A tyrosine on one helix of the target, an acylphosphatase from Chloroflexota, sits where loops from both chains of the starting antibody Fv meet. Nothing here comes from a binding experiment: every structure and outcome is a computed prediction.

Target sequence: MNNNSLLPENKQIHLFIDGRVQEVGFRYFVYDFAQQNGLSGWVRNRSNGQVEVLAEGSTEALTNLLNLVKQGPSSSVVTEIKFEWSDAERRYSQFSMLVTE

Starting Fv: VH: QVQLEQSGAEVKKPGSSVKVSCKASGPSSGYVILSWVRQAPGQGLEWMGRIVTYLGFQNYAQKFQGRVTFTADKSTATSYMELRSLKSEDTAVYYCARVEFLGDGFSLAVWGLGTTVTVSS VL: DIVMTQSPLSLPVIPGEPASISCRSSQSLLLDDGLTYLDWYLQKPGQSPQLLIYLVSNRASGVPDRFSGSGSGTDFTLTISRVEAEDVGVYYCLQLLQSLRLTFGGGTKLEIK

Structure prediction before any mutation:
Amino acid sequence: MNNNSLLPENKQIHLFIDGRVQEVGFRYFVYDFAQQNGLSGWVRNRSNGQVEVLAEGSTEALTNLLNLVKQGPSSSVVTEIKFEWSDAERRYSQFSMLVTE
Amino acid sequence: QVQLEQSGAEVKKPGSSVKVSCKASGPSSGYVILSWVRQAPGQGLEWMGRIVTYLGFQNYAQKFQGRVTFTADKSTATSYMELRSLKSEDTAVYYCARVEFLGDGFSLAVWGLGTTVTVSS
Amino acid sequence: DIVMTQSPLSLPVIPGEPASISCRSSQSLLLDDGLTYLDWYLQKPGQSPQLLIYLVSNRASGVPDRFSGSGSGTDFTLTISRVEAEDVGVYYCLQLLQSLRLTFGGGTKLEIK
């Protein structure tokens, strides 16, 4: 429910990124974008080789994030992205890099 | 293996500007994160800021905010540091240093040879 | 800014003897990803800095195993088990916890007696 008519709309996107995406700077790539664009949430490596992102912010910023990760950093090869949009949880005050899970 | 080629030494007057270049030689250098670091004579290393060339993001150390601009030309793999309103205290060797990702971290793994900038009247 | 404090400022050593350089940060360098973002660099006379140790204790490619790094939280040590003449130069620690605001330590000059 949007009950804050003076606040920007916040959405959430949850991403799982497949390919040659670990140890190529992908977490830093996402972290840097998030810091520059005021996103909150987190990014982590998955033990299965994926990069996982949960990001909250404006639809515009999140759409730009999605388009950016489809390309990935220059040394990566992105083969598949699974993603889901949802309403923001509004419980992340910053964007963090988390431990591998 | 990537090498960083920096422009030659500069002698400048106070109040002027200097623009130092840093060109990657070797295989494609697409997405590049570069730091600029300076070292005044007899002094330690001072981080000035960094640029993410593909994304166009720049972050400057507080001391240089407003006086320094980092730019990059992705097609020529060349990055630039411009320092304005030069003072004698800006006399230093200016290094570019490329970030490499090691394990899950990152480090300043590749350094240029440095560009000496002398500011004197 | 995270302040990085090195000691000693100057370290004269006899070749073949061990050496130890201390680096202390004003706050923990451990990030939520479980990594501690502390590097060591060597600047030999007349040269650019070069990476020695990353993430506290990992030797960069080509770095001899007489160099080792240790520490956690706010206190870090670079150790050279047997100093050689080629090890002279200035050693710097660097925090990379704040990826948008890196800070170097003040440097430790290692010199041969």

Numbering is sequential along each chain, so it may differ from standard antibody schemes. The tyrosine is target Tyr28, touched by heavy-chain Phe101 and Phe106 and light-chain Ser99. On the same helix, target Arg27 forms a salt bridge with light-chain Asp33, and target Asp32 forms another with heavy-chain Arg50. Each variant is built on the baseline, meaning the best design so far, and compared with it.

Heavy-chain Y54K has no real effect on predicted binding. The CDR-H2 tyrosine hydrogen-bonds to target Gln71, and lysine does the same. A flexible donor seems to serve as well as the ring here, and the baseline stays as it is.

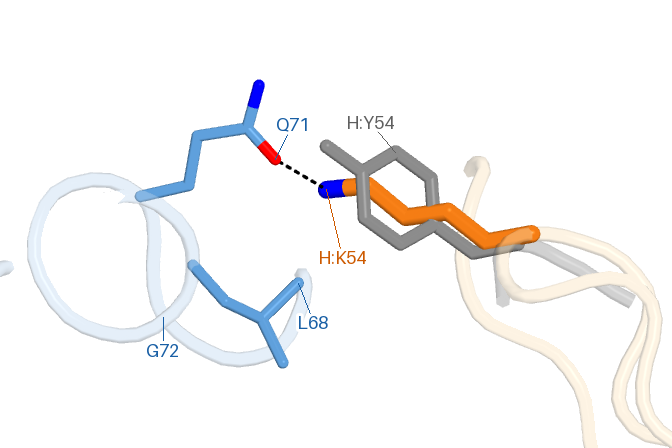
Heavy-chain Y54K near target Leu68, Gln71 and Gly72, with the old side chain gray, the new one orange and target residues blue. Here and below, any dashes link polar atoms that lie close in one sampled model; some don't hold up in repeat predictions, and the text doesn't count them.

For heavy-chain V52I, the predicted change in binding is essentially nil. The CDR-H2 valine only grazes target Asp32, while the longer isoleucine rests against it. Extra hydrocarbon beside a charged residue probably offers little, and the mutation is not kept.

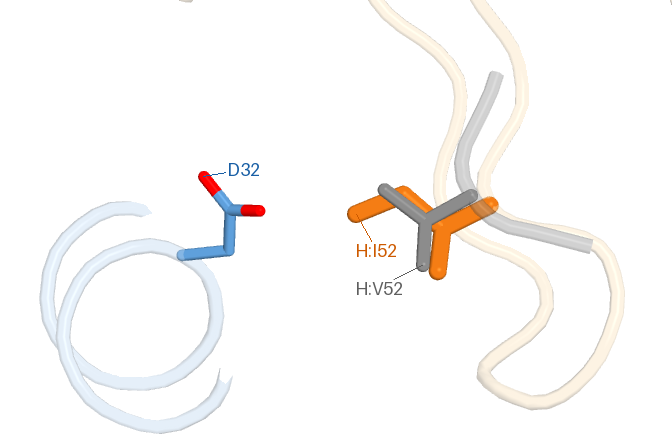
Heavy-chain V52I beside target Asp32.

Heavy-chain F101N likely makes the Fv a far looser binder than the baseline. The CDR-H3 phenylalanine lies against target Val24, Gly25 and Tyr28, whereas the asparagine variant cannot be placed on the target with confidence. That leaves no new contacts to interpret, but a small polar amide is presumably a poor substitute for a broad ring covering this surface. Phenylalanine stays.

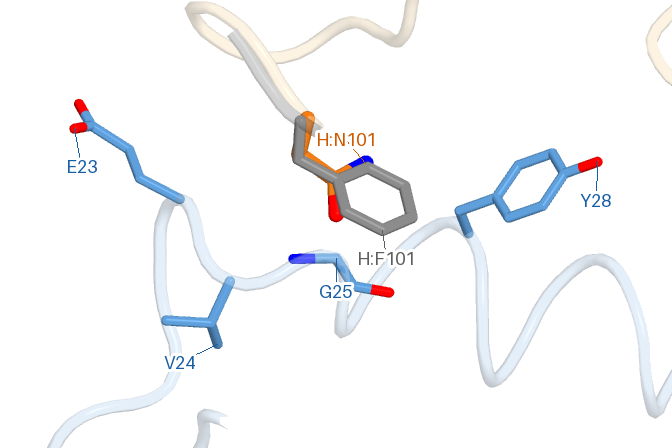
Heavy-chain F101N, laid onto the earlier design's pose, with target Glu23, Val24, Gly25 and Tyr28.

Consider heavy-chain F57Y, which tends to leave predicted binding alone. The CDR-H2 phenylalanine leans on target Phe33 and Gln36. Tyrosine keeps Gln36, loses Phe33 and hydrogen-bonds to target Asn37. This looks like an even trade of nonpolar contact for polar contact, so the baseline is unchanged.

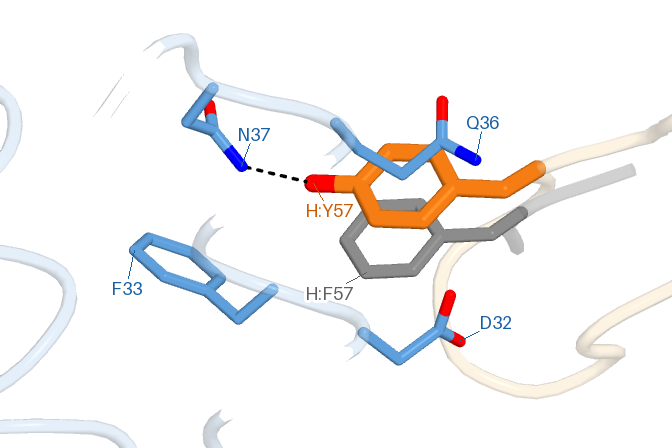
Heavy-chain F57Y with target Asp32, Phe33, Gln36 and Asn37.

Heavy-chain F106M together with light-chain S99P improves predicted binding. Methionine in CDR-H3 keeps the phenylalanine's contact with target Tyr28, while proline in CDR-L3 touches target Tyr31 as well as the Tyr28 that serine reached. Elsewhere, heavy-chain Leu55 settles against target Asp32 and Phe33 and gains a backbone hydrogen bond to target Gln36.

Methionine can mold itself around an aromatic ring, and proline both sits well against aromatics and stiffens a loop. Either could help, and this variant cannot separate them. The pair becomes the new baseline.

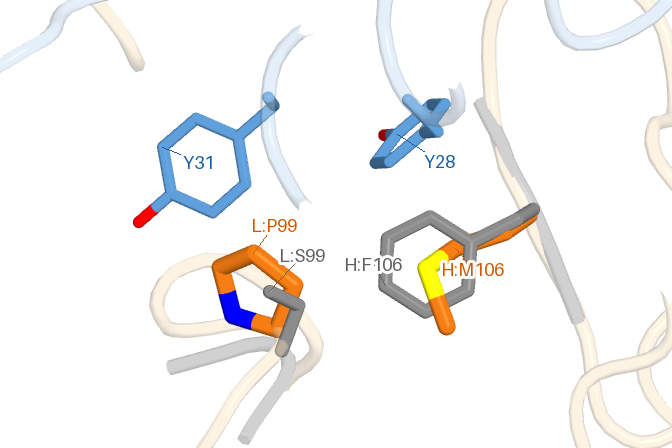
Light-chain S99P and heavy-chain F106M with target Tyr28 and Tyr31.

With heavy-chain F101Y, the predicted change in binding is an increase. The pose shifts, and the ring moves from target Val24, Gly25 and Tyr28 to Gly25, Phe29 and Pro73. Heavy-chain Tyr31 now reaches target Leu68, and heavy-chain Arg50 hydrogen-bonds to target Gln36. Heavy-chain Leu55 exchanges target Asp32 and Phe33 for Asn64, while heavy-chain Tyr54 leaves target Phe29.

Unlike asparagine, tyrosine preserves the large flat surface this spot appears to need. No hydrogen bond from its hydroxyl explains the gain, which may come from the reseating of the whole interface. The mutation is carried forward.

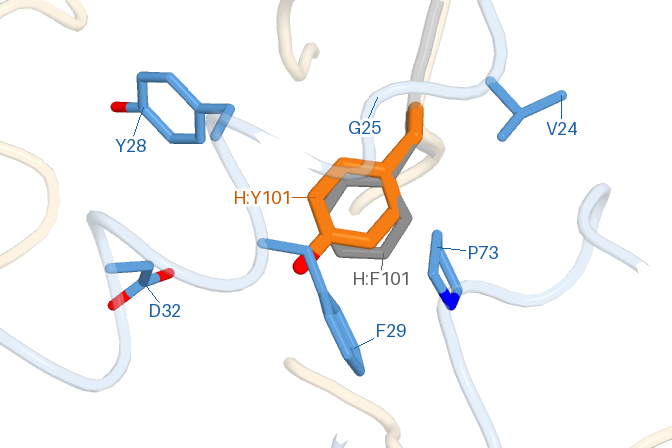
Heavy-chain F101Y, with the old binder laid onto the new pose, among target Val24, Gly25, Tyr28, Phe29, Asp32 and Pro73.

Heavy-chain G105I with light-chain Y37S likely gives a far looser binder than the baseline. The CDR-H3 glycine only skims target Gly25 and Tyr28, and isoleucine presses against Tyr28. The CDR-L1 tyrosine contacts target Tyr28 and Met97, but serine holds on to neither. Heavy-chain Tyr101 gains target Tyr28 and light-chain Asp32 engages target Ser96, while heavy-chain Leu55 loses target Asn64.

Removing the ring may leave a gap, and replacing glycine with a branched residue may strain the loop. The blame cannot be assigned to either mutation alone, and both are dropped.

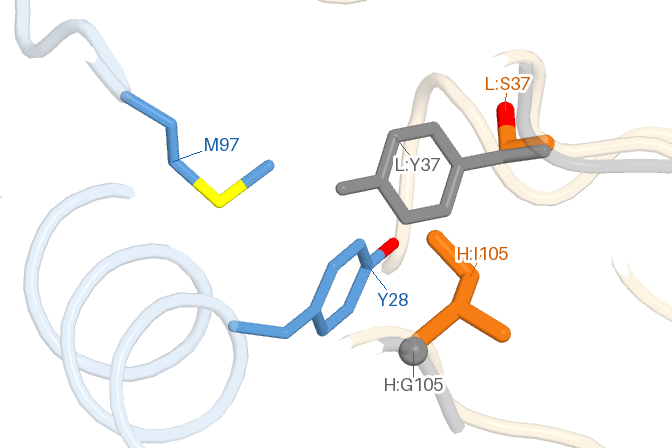
Light-chain Y37S and heavy-chain G105I with target Tyr28 and Met97.

Consider light-chain D32T, which tends to worsen predicted binding. In the baseline, this CDR-L1 aspartate merely brushes target Gln94 and the stretch from Ser96 to Val99. Threonine makes a hydrogen bond to the backbone of target Met97, but the neighboring light-chain Asp33 no longer nestles against target Arg27. The new bond may come at the expense of the loop's fit around that arginine, so aspartate stays.

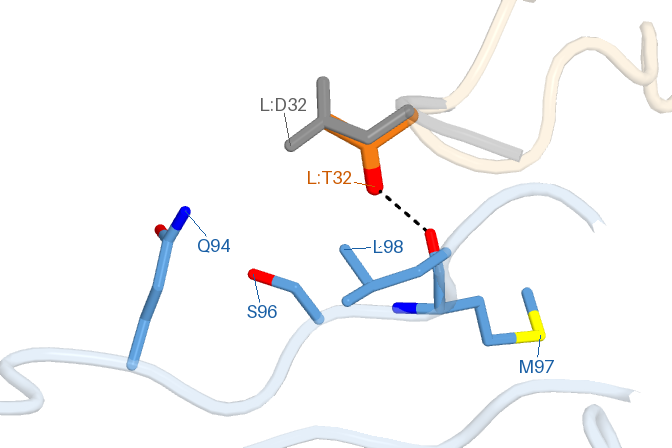
Light-chain D32T with target Gln94, Ser96, Met97 and Leu98.

Light-chain L96V improves predicted binding. Both residues make the same backbone hydrogen bond from CDR-L3 to target Tyr28, so the direct contact does not explain the result. The gains are nearby, where heavy-chain Tyr101 now meets target Tyr28 and light-chain Pro99 meets target Gln35. The shorter side chain may let the loops close more snugly around the helix. This variant becomes the baseline.

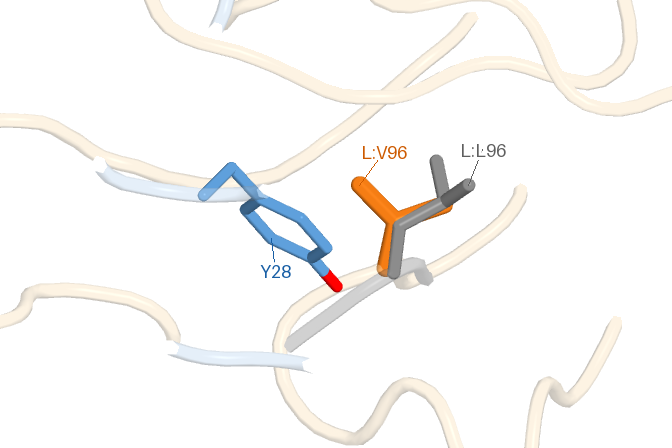
Light-chain L96V beside target Tyr28.

For light-chain P99S, the predicted change in binding is a decrease. Proline lies along target Tyr28, Tyr31, Asp32 and Gln35. Serine keeps Tyr28 and Asp32 and even hydrogen-bonds to the latter, but gives up the other two. Heavy-chain Tyr54 also loses its contacts with target Phe33 and Asn64, including a hydrogen bond to the Asn64 backbone.

Because this reverses just one half of the earlier pair, it shows that proline contributes in its own right, at least in this baseline. Its fit, its rigidity or both could be responsible, and it is retained.

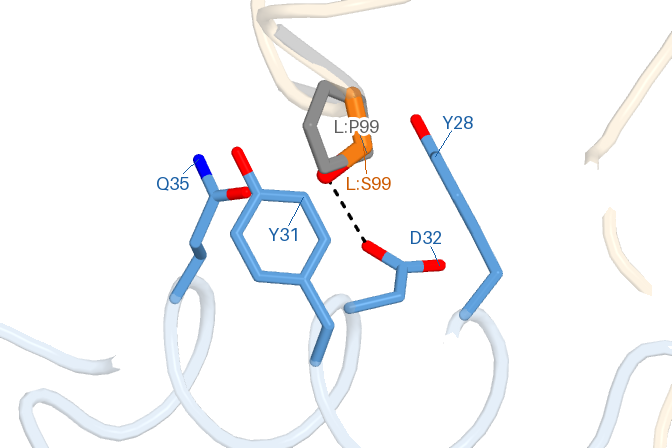
Light-chain P99S with target Tyr28, Tyr31, Asp32 and Gln35.

Light-chain L31V likely makes the Fv neither tighter nor looser than the baseline. The CDR-L1 leucine touches target Tyr31, while valine touches target Met97, apparently an equivalent nonpolar contact. Heavy-chain Leu55 picks up target Phe33, and heavy-chain Tyr54 again lets go of target Phe33 and Asn64. Since that loss carries no net penalty here, it is a weak explanation for other outcomes. The baseline stands.

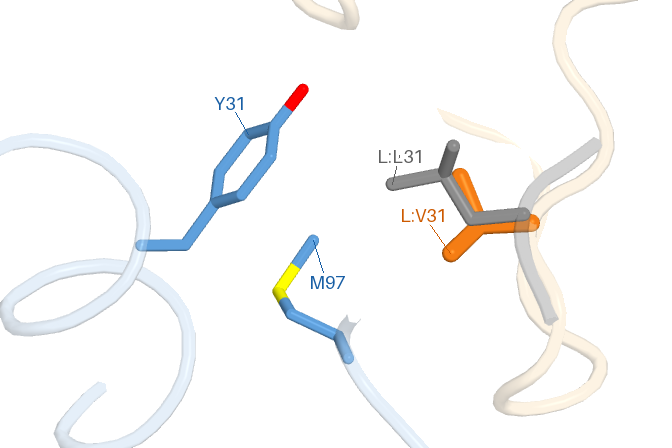
Light-chain L31V with target Tyr31 and Met97.

Consider light-chain P99V, which tends to worsen predicted binding by a wide margin. Valine touches the same target residues as proline: Tyr28, Tyr31, Asp32 and Gln35. The shifts at heavy-chain Tyr54 and Leu55 match those in the neutral light-chain L31V variant, so the contacts do not account for the drop.

With both serine and valine falling short, the likeliest reading is that proline's ring holds CDR-L3 in a suitable shape. Valine's branching may be especially awkward in that conformation. Proline stays.

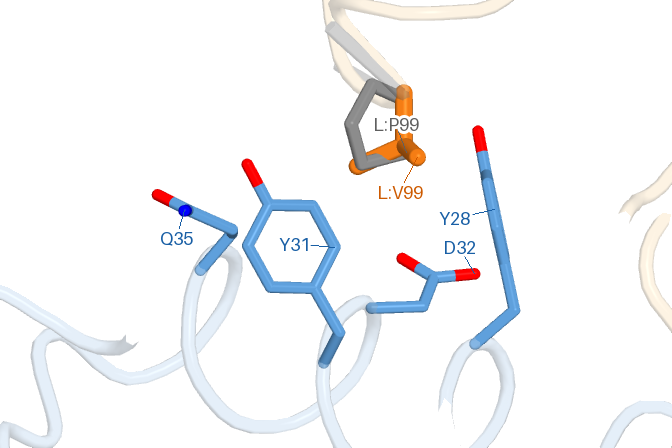
Light-chain P99V with target Tyr28, Tyr31, Asp32 and Gln35.

Heavy-chain N59T weakens predicted binding. In this pose, asparagine and threonine alike make only glancing contact from CDR-H2 with target Gln36. Heavy-chain Tyr101 gains a hydrogen bond to target Asp32, and heavy-chain Tyr54 loses target Phe33 and Asn64 once more. These changes offer no clear cause, and the mutation is discarded.

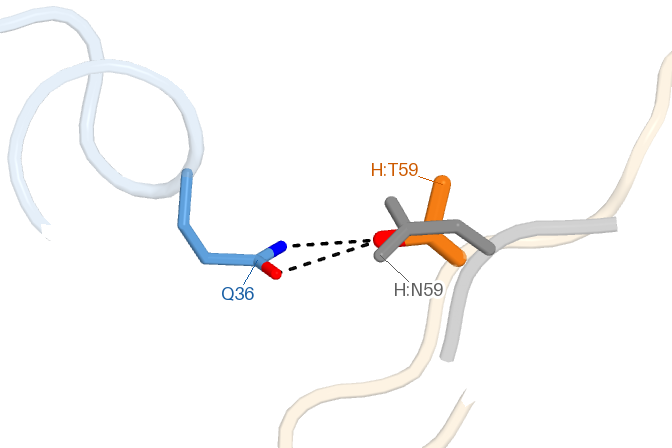
Heavy-chain N59T beside target Gln36.

For heavy-chain Y54R with light-chain L31T, the predicted change in binding is negligible. The tyrosine lies against target Phe33, Asn64 and Leu68 and hydrogen-bonds to the Asn64 backbone, whereas arginine finds no lasting partner. Threonine gives up the leucine's contact with target Tyr31 and only grazes target Met97.

Heavy-chain Leu55 also loses target Asn64, heavy-chain Gly103 its backbone hydrogen bond to target Val24, and heavy-chain Asp104 its close fit against target Arg27. It is surprising that so much can go at no cost, though both mutated positions have already tolerated single substitutions. Neither mutation is adopted.

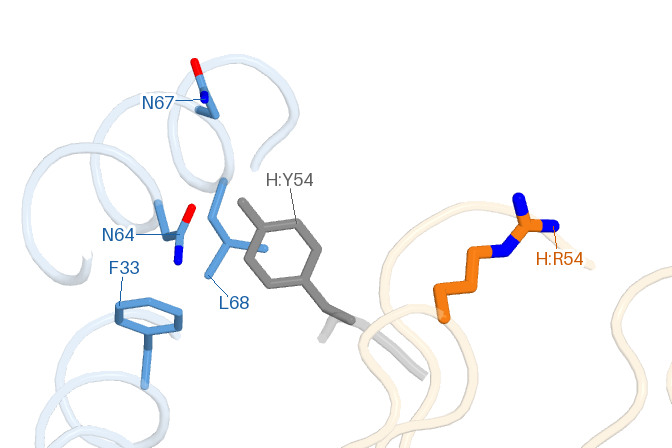
Heavy-chain Y54R and light-chain L31T with target Phe33, Asn64, Asn67 and Leu68.

Light-chain L30V likely leaves the Fv about as tight a binder as the baseline. Neither residue at this CDR-L1 position consistently reaches the target, which probably explains the indifference. Heavy-chain Gly103 loses its backbone hydrogen bond to target Val24 without apparent cost, and leucine is kept.

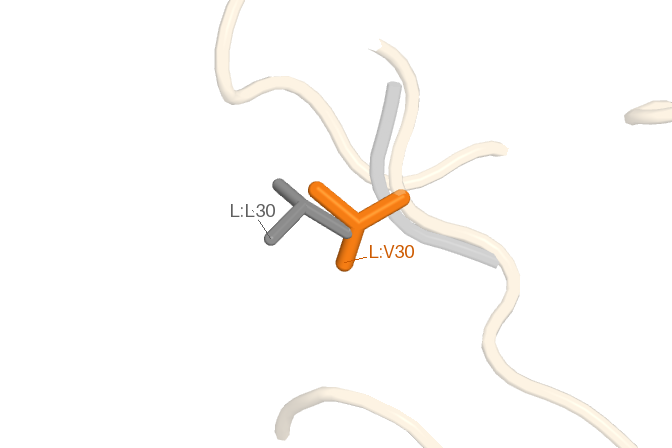
Light-chain L30V, with no target residue close enough to be drawn.

The best design overall carries heavy-chain F101Y and F106M with light-chain L96V and S99P. It is predicted to bind far better than the starting Fv, and its interface is modelled with confidence.

Final Fv: VH: QVQLEQSGAEVKKPGSSVKVSCKASGPSSGYVILSWVRQAPGQGLEWMGRIVTYLGFQNYAQKFQGRVTFTADKSTATSYMELRSLKSEDTAVYYCARVEYLGDGMSLAVWGLGTTVTVSS VL: DIVMTQSPLSLPVIPGEPASISCRSSQSLLLDDGLTYLDWYLQKPGQSPQLLIYLVSNRASGVPDRFSGSGSGTDFTLTISRVEAEDVGVYYCLQVLQPLRLTFGGGTKLEIK

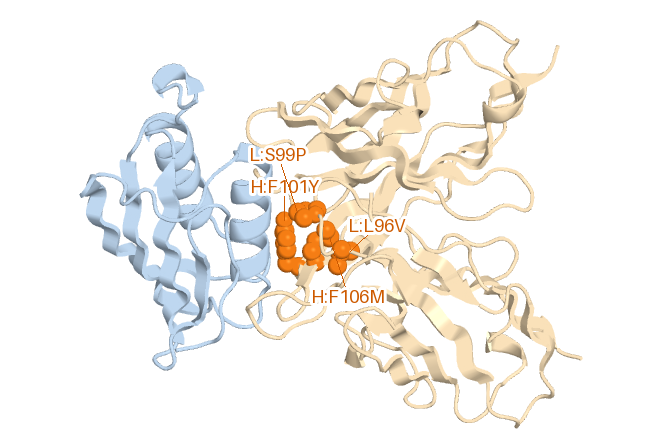
The final complex, with the target pale blue, the binder pale orange and the side chains that differ from the start as orange spheres.

The predictions favor a binder that closes around target Tyr28 and follows its helix. Heavy-chain position 101 wants an aromatic ring, preferably tyrosine, over target Gly25, Tyr28, Phe29 and Pro73. Light-chain position 99 wants proline along the helix face, and light-chain position 96 does better with valine than leucine. Heavy-chain Met106 and light-chain Tyr37 also flank target Tyr28, although neither is tested alone.

Around that core, light-chain Asp33 and heavy-chain Asp104 pair with target Arg27, and heavy-chain Arg50 pairs with target Asp32. These charges are never mutated, so keeping them rests on the modelled structure. Heavy-chain positions 52, 54 and 57 and light-chain positions 30 and 31 accept the substitutions tried but gain nothing from them.

The predictions argue against a small polar residue at heavy-chain 101, serine or valine at light-chain 99, threonine at light-chain 32 or heavy-chain 59, and heavy-chain G105I combined with light-chain Y37S. On this target, they favor ring coverage and, by inference, loop shape over simply adding another hydrogen bond.